Designing an antibody Fv against a bacterial HMA domain

The site on this bacterial HMA domain-containing protein poses a problem of mixed chemistry. Its helices and loops set acidic side chains among small and nonpolar ones. Covering a nonpolar patch is generally favorable, but covering a carboxylate strips away its water, a cost that a binder must repay with polar partners.

Target sequence: MADQKVTLKVENMSCGHCSGMVQRTLEGIDGLKDISVDLEGKKAVFSADPSLAQTAADAVTDAGYPASVA

Starting Fv: VH: EVQLVESGGGLVQPGGSLRLSCAASGFDVKYSSIHWVRQAPGKGLEWVAGIFDVLGDLYYADSVKGRFTISADTSKNTAYLQMNSLRAEDTAVYYCARFLGNEYRPQYYWGQGTLVTVSS VL: DIQMTQSPSSLSASVGDRVTITCRASQFVESIFLAWYQQKPGKAPKLLIYGASYLQSGVPSRFSGSGSGTDFTLTISSLQPEDFATYYCQQRESYPYTFGQGTKVEIK

Co-folded model of the target and the binder:
């Protein structure tokens, strides 16, 4: 399937260190591209096959930042 | 269906070594945290070690640090606990577990456990 | 390290009783990192409550969780025969993850 824009709603993301950890977690997932973490908006956005959306949300949650696919 | 299946428990002498395996299905170990929790006979639960392979993070309880090593083989979707310099107080059932605390999609899974007995 | 202290360590109760178990953390724990488990002999722990107050799917509504910060409570509104077990709280605020020492609920 072609890559699509995926948005995650991210909780517990309160500082630059927190958004950096979310960024690094997403960068560790093969197939995610153009990753952007919005600290103020409590969101992360990336391009990926839609089948990776929940995997990404679960990984960010595992890192300590409860996340869901928006 | 998520499953965690522990193996590798058994009887070992003090000072010996043992390797536990946690075979996972229903999620990718590569992108997920895995934990080992133990329970000595008649006692409570004690978290032992955790791995989050995506960030290269390894965590250990002070009681096992320097003696136990947690690792993962993502090609086999399996986590391991290498236990060296075993002591009698390491005698326990060892569970592998996943703790994912999303309010909408909680994923708390435990294996059935594998018994490690450290005795002369 | 965050210590989790459960109270009481054990209790005896009759079917139909209201049971309250407390868990006190030595440091602040965000509610999203607090869970309650039930464990019966020879079995792995079973999740009851996650996020301090959310009831896990398939768990009877007589179980509830409350509290925040350092003080958390598990309540069983009307104890049933299948509820005689040991109960644990767990924090995941920080490593090492820690459990309370357990509360054994026994038949009176």
């Amino acid at each position: 399937m072609a890559d699509q824009k995926v948005t995650l709603k991210v909780e517990n993301m309160s500082c630059g260190h927190c958004s950096g950890m979310v960024q690094r977690t997403l960068e560790g997932i093969d197939g995610l591209k153009d990753i952007s973490v919005d600290l103020e908006g409590k969101k992360a956005v990336f391009s990926a096959d839609p089948s990776l959306a929940q995997t990404a949300a679960d990984a960010v949650t595992d890192a300590g930042y409860p996340a869901s696919v928006a | 269906e998520v499953q965690l299946v522990e193996s590798g428990g058994g009887l070992v002498q003090p000072g010996g070594s043992l390797r536990l395996s946690c075979a996972a299905s229903g999620f990718d170990v590569k992108y997920s945290s895995i934990h080992w929790v133990r329970q000595a006979p008649g006692k409570g639960l004690e978290w032992v070690a955790g791995i989050f392979d995506v960030l290269g993070d390894l965590y250990y309880a002070d009681s096992v640090k320097g003696r136990f090593t947690i690792s993962a083989d993502t090609s086999k979707n399996t986590a391991y606990l290498q236990m060296n310099s075993l002591r009698a107080e390491d005698t326990a059932v060892y569970y592998c577990a996943r703790f994912l605390g999303n309010e909408y999609r909680p994923q708390y899974y435990w294996g059935q456990g594998t018994l490690v007995t450290v005795s002369s | 390290d965050i210590q989790m202290t459960q109270s009481p360590s054990s209790l005896s109760a009759s079917v139909g009783d209201r049971v309250t178990i407390t868990c006190r953390a030595s440091q602040f724990v965000e509610s999203i990192f607090l869970a309650w488990y039930q464990q019966k002999p020879g079995k792995a722990p079973k999740l009851l409550i996650y996020g301090a107050s959310y009831l896990q799917s398939g768990v009877p509504s007589r179980f509830s969780g409350s509290g925040s910060g350092t003080d958390f409570t598990l309540t069983i509104s009307s104890l049933q025969p299948e509820d005689f077990a040991t109960y644990y709280c767990q924090q995941r605020e920080s490593y090492p993850y820690t459990f309370g020492q357990g509360t054994k609920v026994e038949i009176k």

All structures and effects on binding described here are computed, not measured. Numbering runs sequentially along each chain. Binder residues are marked VH or VL, and unmarked residues belong to the target.

In the starting model, VH S33 and VH R98 engage D62, while VH R105 and VH Q107 engage D58. VH Y31 rests against I29 and T55, and CDR-H2 covers a helical surface that includes R24, T25, A59 and A63. Each step mutates the incumbent, the best design so far, and is judged against it.

1. What happens with VH K30Q/L55F, in CDR-H1 and CDR-H2? Prediction: the modelled interaction gets much weaker, and the starting design stays. Glutamine cannot keep the salt bridge from VH K30 to D30, and phenylalanine puts a rigid ring where VH L55 lies against R24. The variant cannot be placed reliably on the target, and either the lost charge or the added bulk could be responsible.

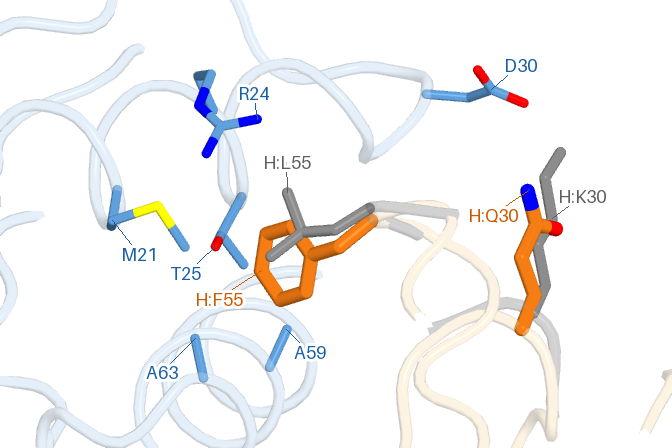
VH K30Q/L55F is laid onto the earlier pose near R24, T25 and D30, with old side chains gray, new ones orange and target residues blue. Only one of the repeated predictions is pictured each time, with dashes for its possible hydrogen bonds; the discussion ignores those that don't recur across predictions.

2. How does VH S33D/V54A fare? Prediction: the pair is very harmful and is dropped. VH S33 hydrogen-bonds to D62, so aspartate there would probably set two negative charges together. Alanine also shortens the side chain with which VH V54 touches T25. Both explanations are inferences, since no dependable structure emerges.

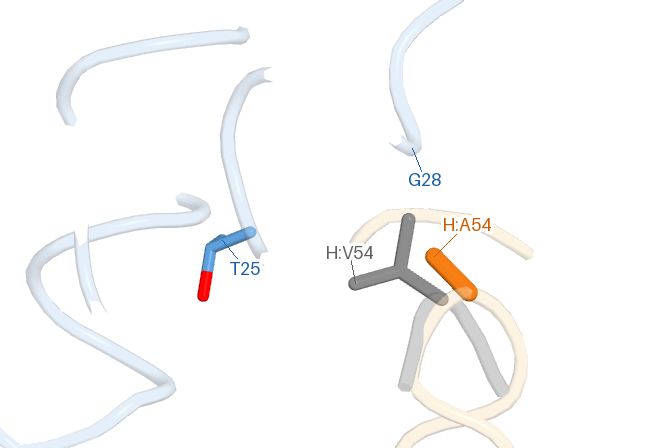
VH V54A is overlaid on the earlier pose beside T25 and G28.

3. What does VL I32Y do in CDR-L1? Prediction: it is harmless, leaving the modelled interaction about the same, and the incumbent stays. Tyrosine lies against the target's loop residue P66 just as isoleucine does. In this setting the larger side chain finds no additional steady partner.

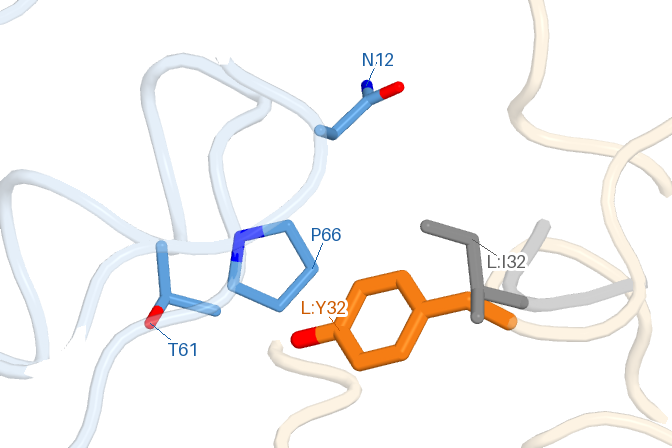
VL I32Y is shown with N12, T61 and P66.

4. What follows from VH S33H/R105S? Prediction: a far weaker modelled interaction, so neither mutation is kept. Histidine may be too bulky for the place serine occupies beside D62. In CDR-H3, serine cannot reproduce the salt bridge from VH R105 to D58 and is unlikely to reach Q54. The variant's geometry is uncertain, and the two effects cannot be separated.

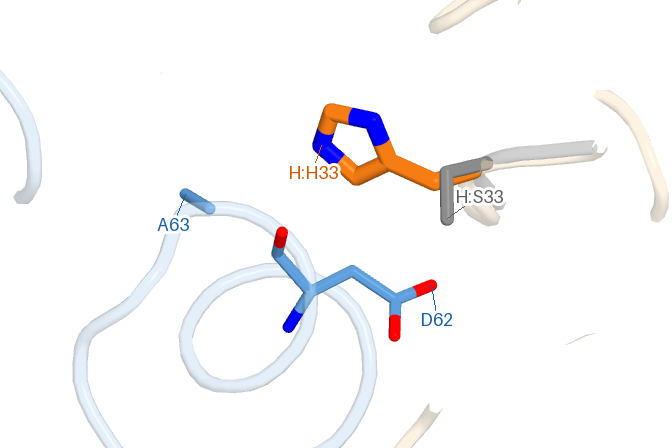
VH S33H is shown beside D62 and A63.

5. How does the interface respond to VH S32R/G101A? Prediction: the modelled interaction gets stronger, and this variant becomes the incumbent. VH S32 only grazes D62, whereas arginine lies along D58, forms a salt bridge with it and hydrogen-bonds to T55. A long, positive side chain suits this acidic helix. VH A101 makes only glancing contact with T61 and P66. Elsewhere, VL F33 settles against G64, and VH K30 loses its salt bridge to D30. Arginine offers the clearer explanation, but alanine may contribute by restraining CDR-H3.

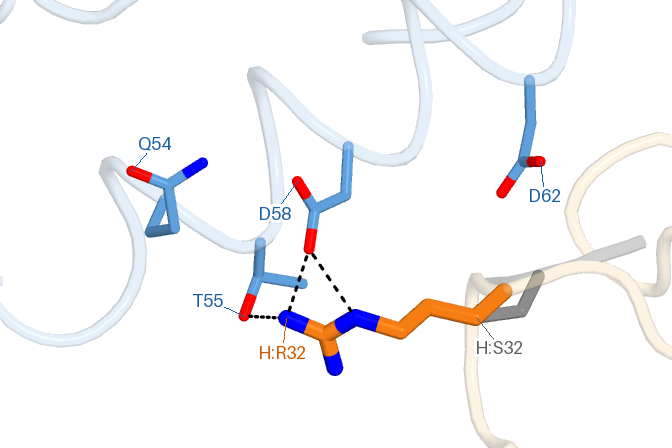
VH S32R is shown with Q54, T55, D58 and D62.

6. What is the effect of VH R32S/L55F? Prediction: it is very harmful, and the incumbent stands. Returning to serine removes the side chain that reaches T55 and D58, while phenylalanine again replaces the leucine against R24. As in step 1, a variant carrying VH L55F has no trustworthy placement, although another mutation accompanies it both times.

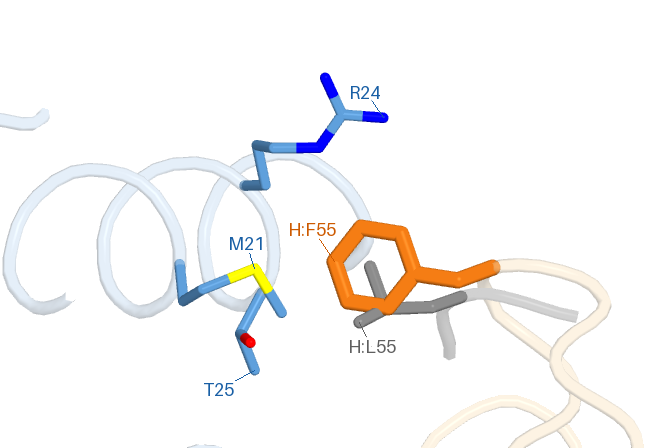
VH L55F is shown near M21, R24 and T25.

7. What about VH R32H/N102T? Prediction: the modelled interaction weakens sharply, and the pair is discarded. Histidine is shorter than arginine and mostly neutral, so it is probably a poor partner for D58. Threonine may also fall short of the hydrogen bonds that VH N102 makes to T61 and the A67 backbone. The complex is too uncertain to confirm either idea.

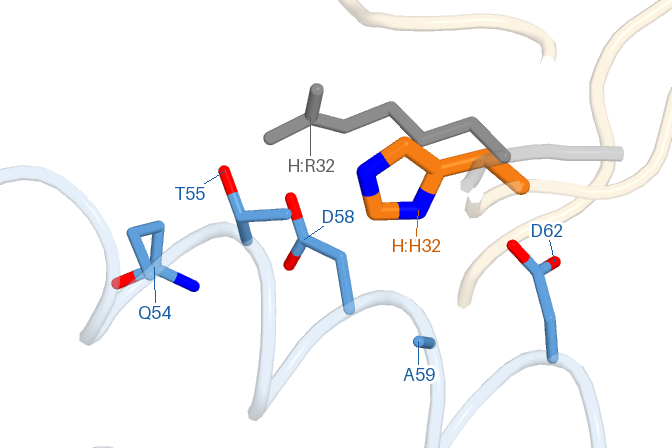
VH R32H is shown with T55, D58 and D62.

8. Where does VH F52Y/F99L lead? Prediction: to a much weaker modelled interaction, leaving the incumbent in place. VH F52 sits against A59, D62 and A63, where an added hydroxyl may lack room or a partner. VH F99 hardly meets D62 but could support CDR-H3 from within. With no settled binding arrangement, the cause remains open.

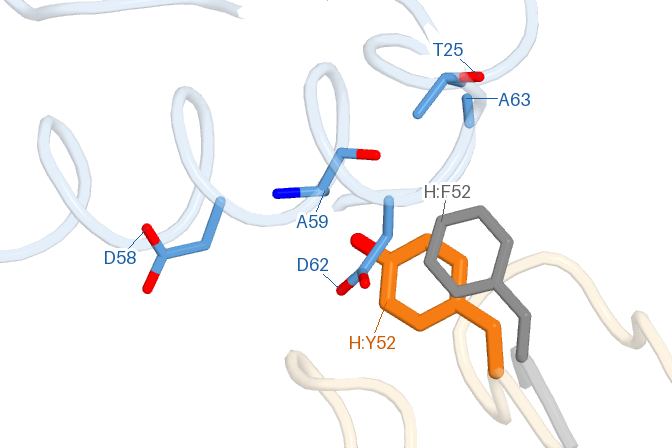
VH F52Y is superimposed on the earlier pose near A59, D62 and A63.

9. What comes of VH Y31V together with VL I32L? Prediction: the combination is very harmful and is not kept. VH Y31 covers I29 and T55 and hydrogen-bonds to the D30 backbone, and valine has neither its reach nor its hydroxyl. The leucine beside P66 looks the milder mutation, but it is not tested alone, and the variant's position on the target is unresolved.

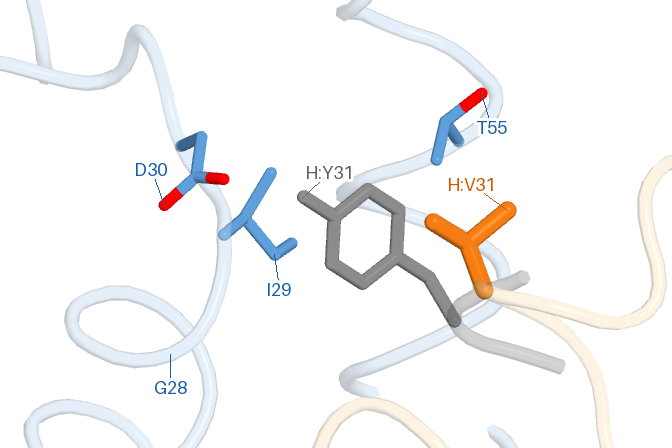
VH Y31V is laid onto the earlier pose near I29, D30 and T55.

10. How does VH D28P/S33A fare? Prediction: the pair is helpful and gives a new incumbent. VH A33 gives up serine's side-chain hydrogen bond to D62 but keeps the backbone hydrogen bond and the close packing, so the hydroxyl appears dispensable. VH position 28 has no lasting target contact before or after. Proline might stiffen CDR-H1, or removing a negative charge might suit the acidic site, but the contacts alone do not explain the gain.

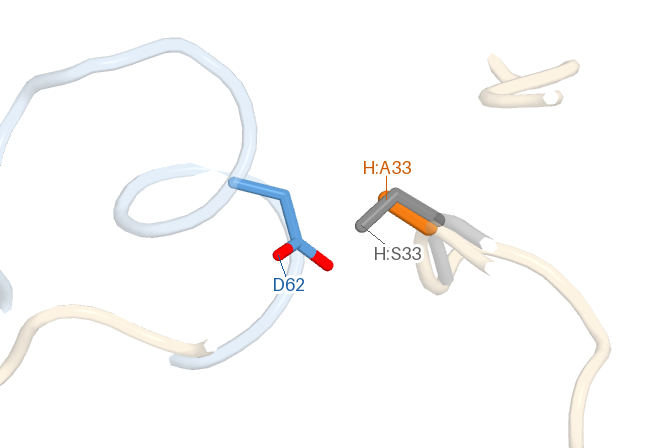
VH S33A is shown beside D62.

11. What does VL I32Y do on this incumbent? Prediction: the modelled interaction gets stronger, and the mutation is carried forward. Tyrosine keeps the contact with P66 and also lies against E11, plausibly because its ring spans more surface than isoleucine can. The same mutation makes no appreciable difference in step 3, so its value seems to depend on the VH mutations adopted since.

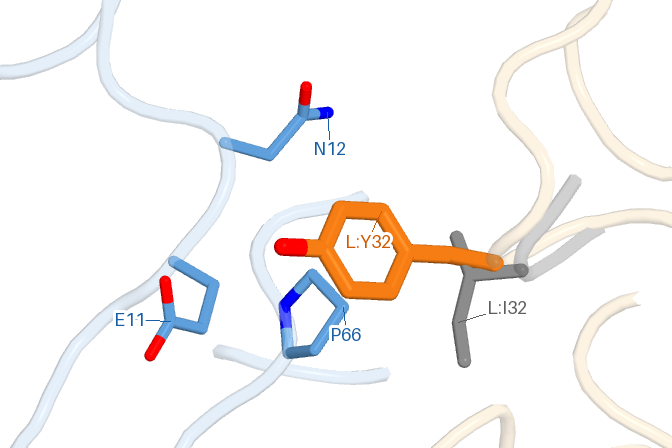
VL I32Y is shown with E11, N12 and P66.

12. What happens with VH N102T alone? Prediction: it is harmful, so asparagine stays. The hydrogen bond to the backbone of A67, in a target strand, gives way to packing against T61. The longer asparagine probably reaches a backbone partner that the short, branched threonine cannot.

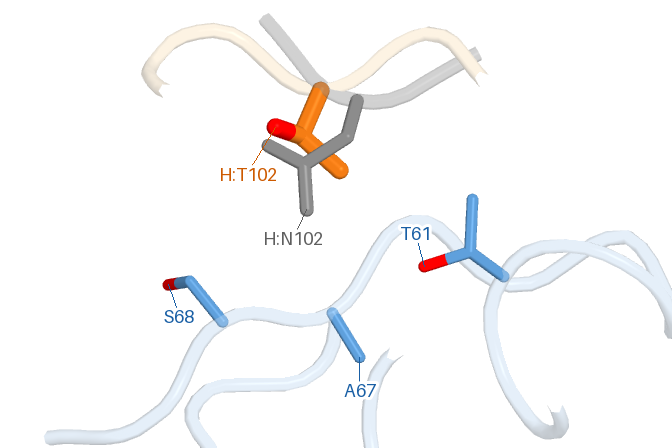
VH N102T is shown with T61, A67 and S68.

13. And with VH N102T/P106G? Prediction: the modelled interaction is weaker than the incumbent's, and both mutations are dropped. Threonine again loses the A67 hydrogen bond, this time resting on P66. VH position 106 has no steady target contact either way, but glycine may loosen the loop. Consistent with a shift, VH R105 leaves Q54 and VH E103 approaches the like-charged E11.

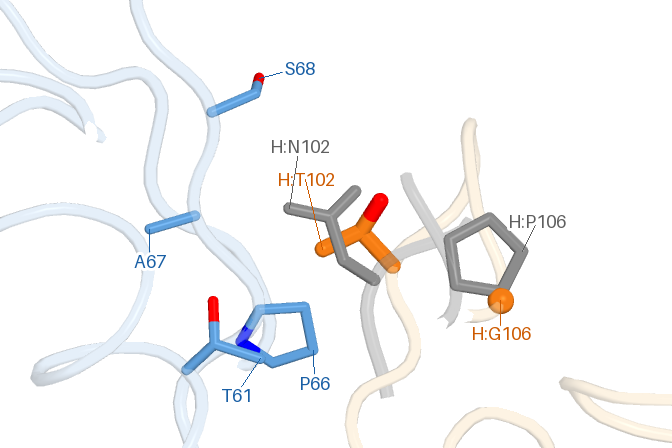
VH N102T/P106G is shown with T61, P66, A67 and S68.

14. What is the effect of VH L55A with VL F33A? Prediction: the pair is harmful, and the incumbent holds. VH L55 touches R24 and VL F33 touches G64, while neither alanine keeps a steady contact. VL Y32 also trades its packing against E11 for hydrogen bonds to N12 and the G64 backbone. These new bonds apparently do not repay the lost nonpolar contact.

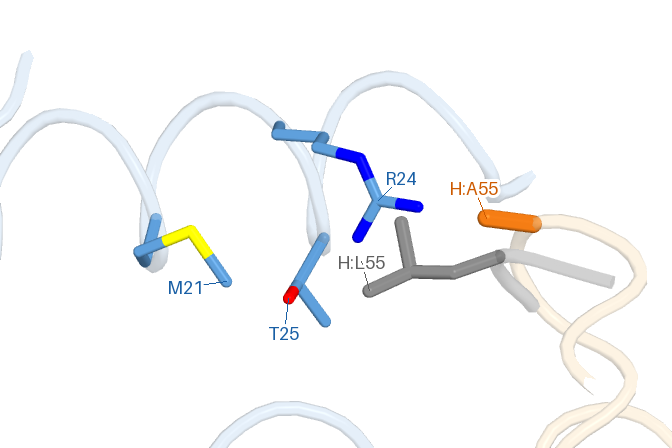
VH L55A is shown near M21, R24 and T25.

15. How does the interface respond to VH Y31W/Q107K? Prediction: the modelled interaction gets much weaker, and the variant is set aside. Tryptophan covers I29, D30 and T55, with its hydrogen bond going to the backbone of G28 instead of D30. Lysine loses the faint contact of VH Q107 with D58, and VL F33 gains one with N12. These modest shifts do not readily explain so large a loss.

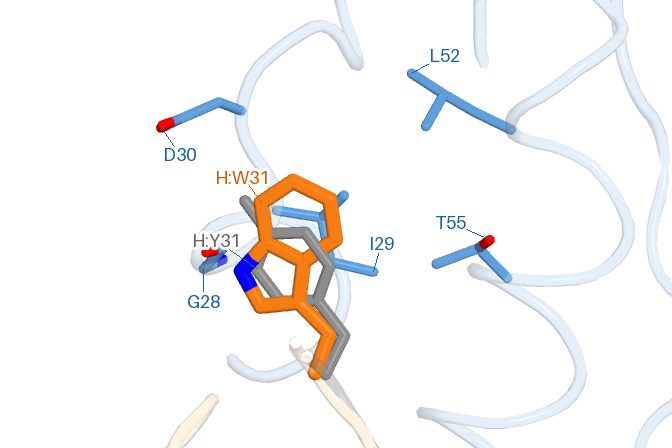
VH Y31W is shown with G28, I29, D30 and T55.

16. What follows from VH R32S/Y104D? Prediction: it is very harmful, so the incumbent is retained. Serine cannot supply arginine's bonds to T55 and D58. Aspartate removes the VH Y104 ring that lies against S68 and brings negative charge toward an acidic surface. Either could matter, and the variant has no reliable docked structure to inspect.

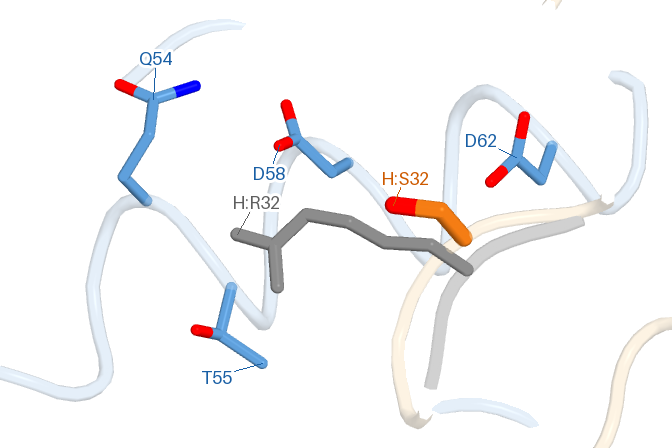
VH R32S is overlaid on the earlier pose near T55, D58 and D62.

17. What comes of VH Y31W/F99N? Prediction: the modelled interaction weakens greatly, and neither mutation is adopted. Tryptophan again replaces the tyrosine that fits against I29, D30 and T55, while asparagine makes a possible loop support polar. How this variant sits is unclear. Taken with step 15, it casts suspicion on tryptophan without isolating it.

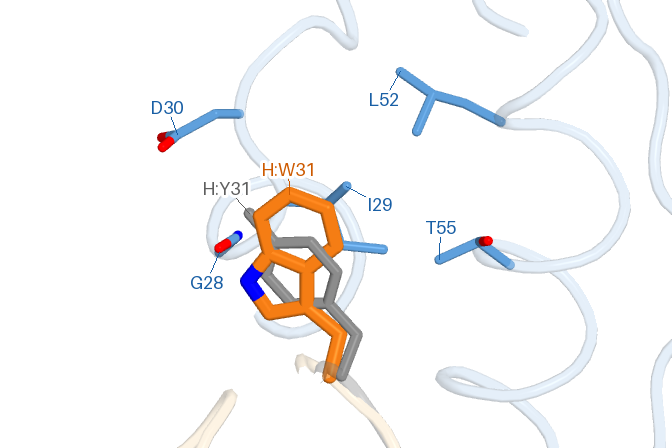
VH Y31W is shown near I29, D30, L52 and T55.

18. What does VH F99G do alone? Prediction: it is harmful, and phenylalanine stays. Both residues merely brush D62, so the effect is probably indirect. VH R32 lets go of T55 and gains a salt bridge to D62, while VH F52 takes over the T25 contact from VH V54. The ring at VH position 99 may therefore help hold the neighboring loops in place.

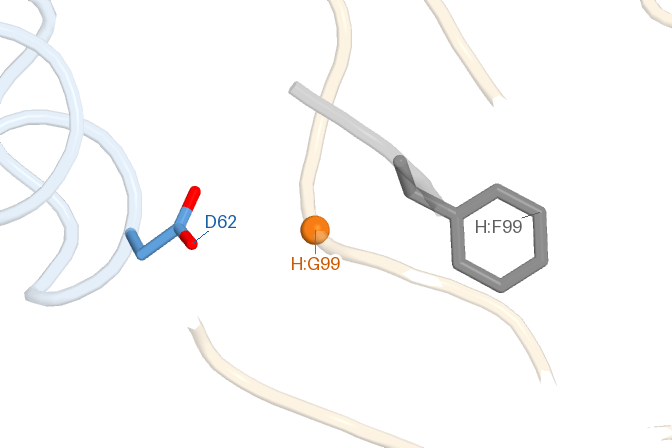
VH F99G is shown beside D62.

The best design overall is the incumbent from step 11, carrying VH D28P/S32R/S33A/G101A and VL I32Y. Its modelled interaction is far stronger than that of the starting Fv, and its interface is predicted with confidence.

Final Fv: VH: EVQLVESGGGLVQPGGSLRLSCAASGFPVKYRAIHWVRQAPGKGLEWVAGIFDVLGDLYYADSVKGRFTISADTSKNTAYLQMNSLRAEDTAVYYCARFLANEYRPQYYWGQGTLVTVSS VL: DIQMTQSPSSLSASVGDRVTITCRASQFVESYFLAWYQQKPGKAPKLLIYGASYLQSGVPSRFSGSGSGTDFTLTISSLQPEDFATYYCQQRESYPYTFGQGTKVEIK

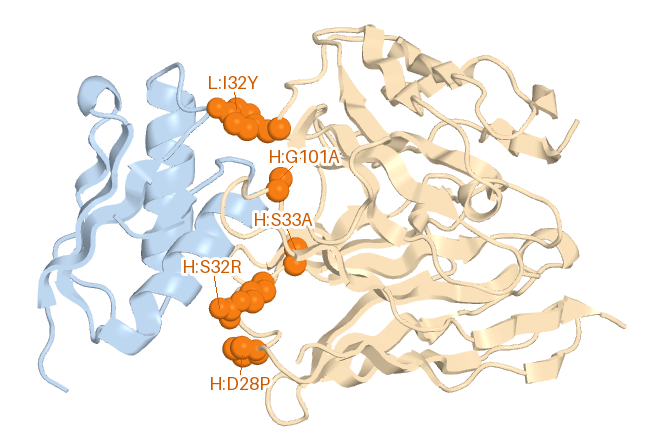
The whole final complex is shown with the target pale blue, the binder pale orange and the side chains that differ from the start as orange spheres.

The predictions favor a binder that meets the acidic helix with arginines: VH R32 and VH R105 at D58, and VH R98 at D62. Beside D62, they favor a small, uncharged residue at VH position 33, whose backbone supplies a hydrogen bond. Around this center they favor nonpolar and aromatic cover, with VH Y31 on I29 and T55, VH F52 on A59 and A63, VH V54 on T25, VH L55 on R24 and VH L100 on D58 and T61. Along the strand and loops, VH N102 provides an amide for the A67 backbone, while the rings of VH Y104, VL Y32 and VL F33 cover S68, E11, P66 and G64.

The clearest things to avoid, each predicted to be harmful alone, are threonine at VH position 102 and glycine at VH position 99. Paired mutations argue less directly against shortening the arginines, adding acidic side chains, trimming the nonpolar contacts, or enlarging VH positions 31, 33, 52 and 55.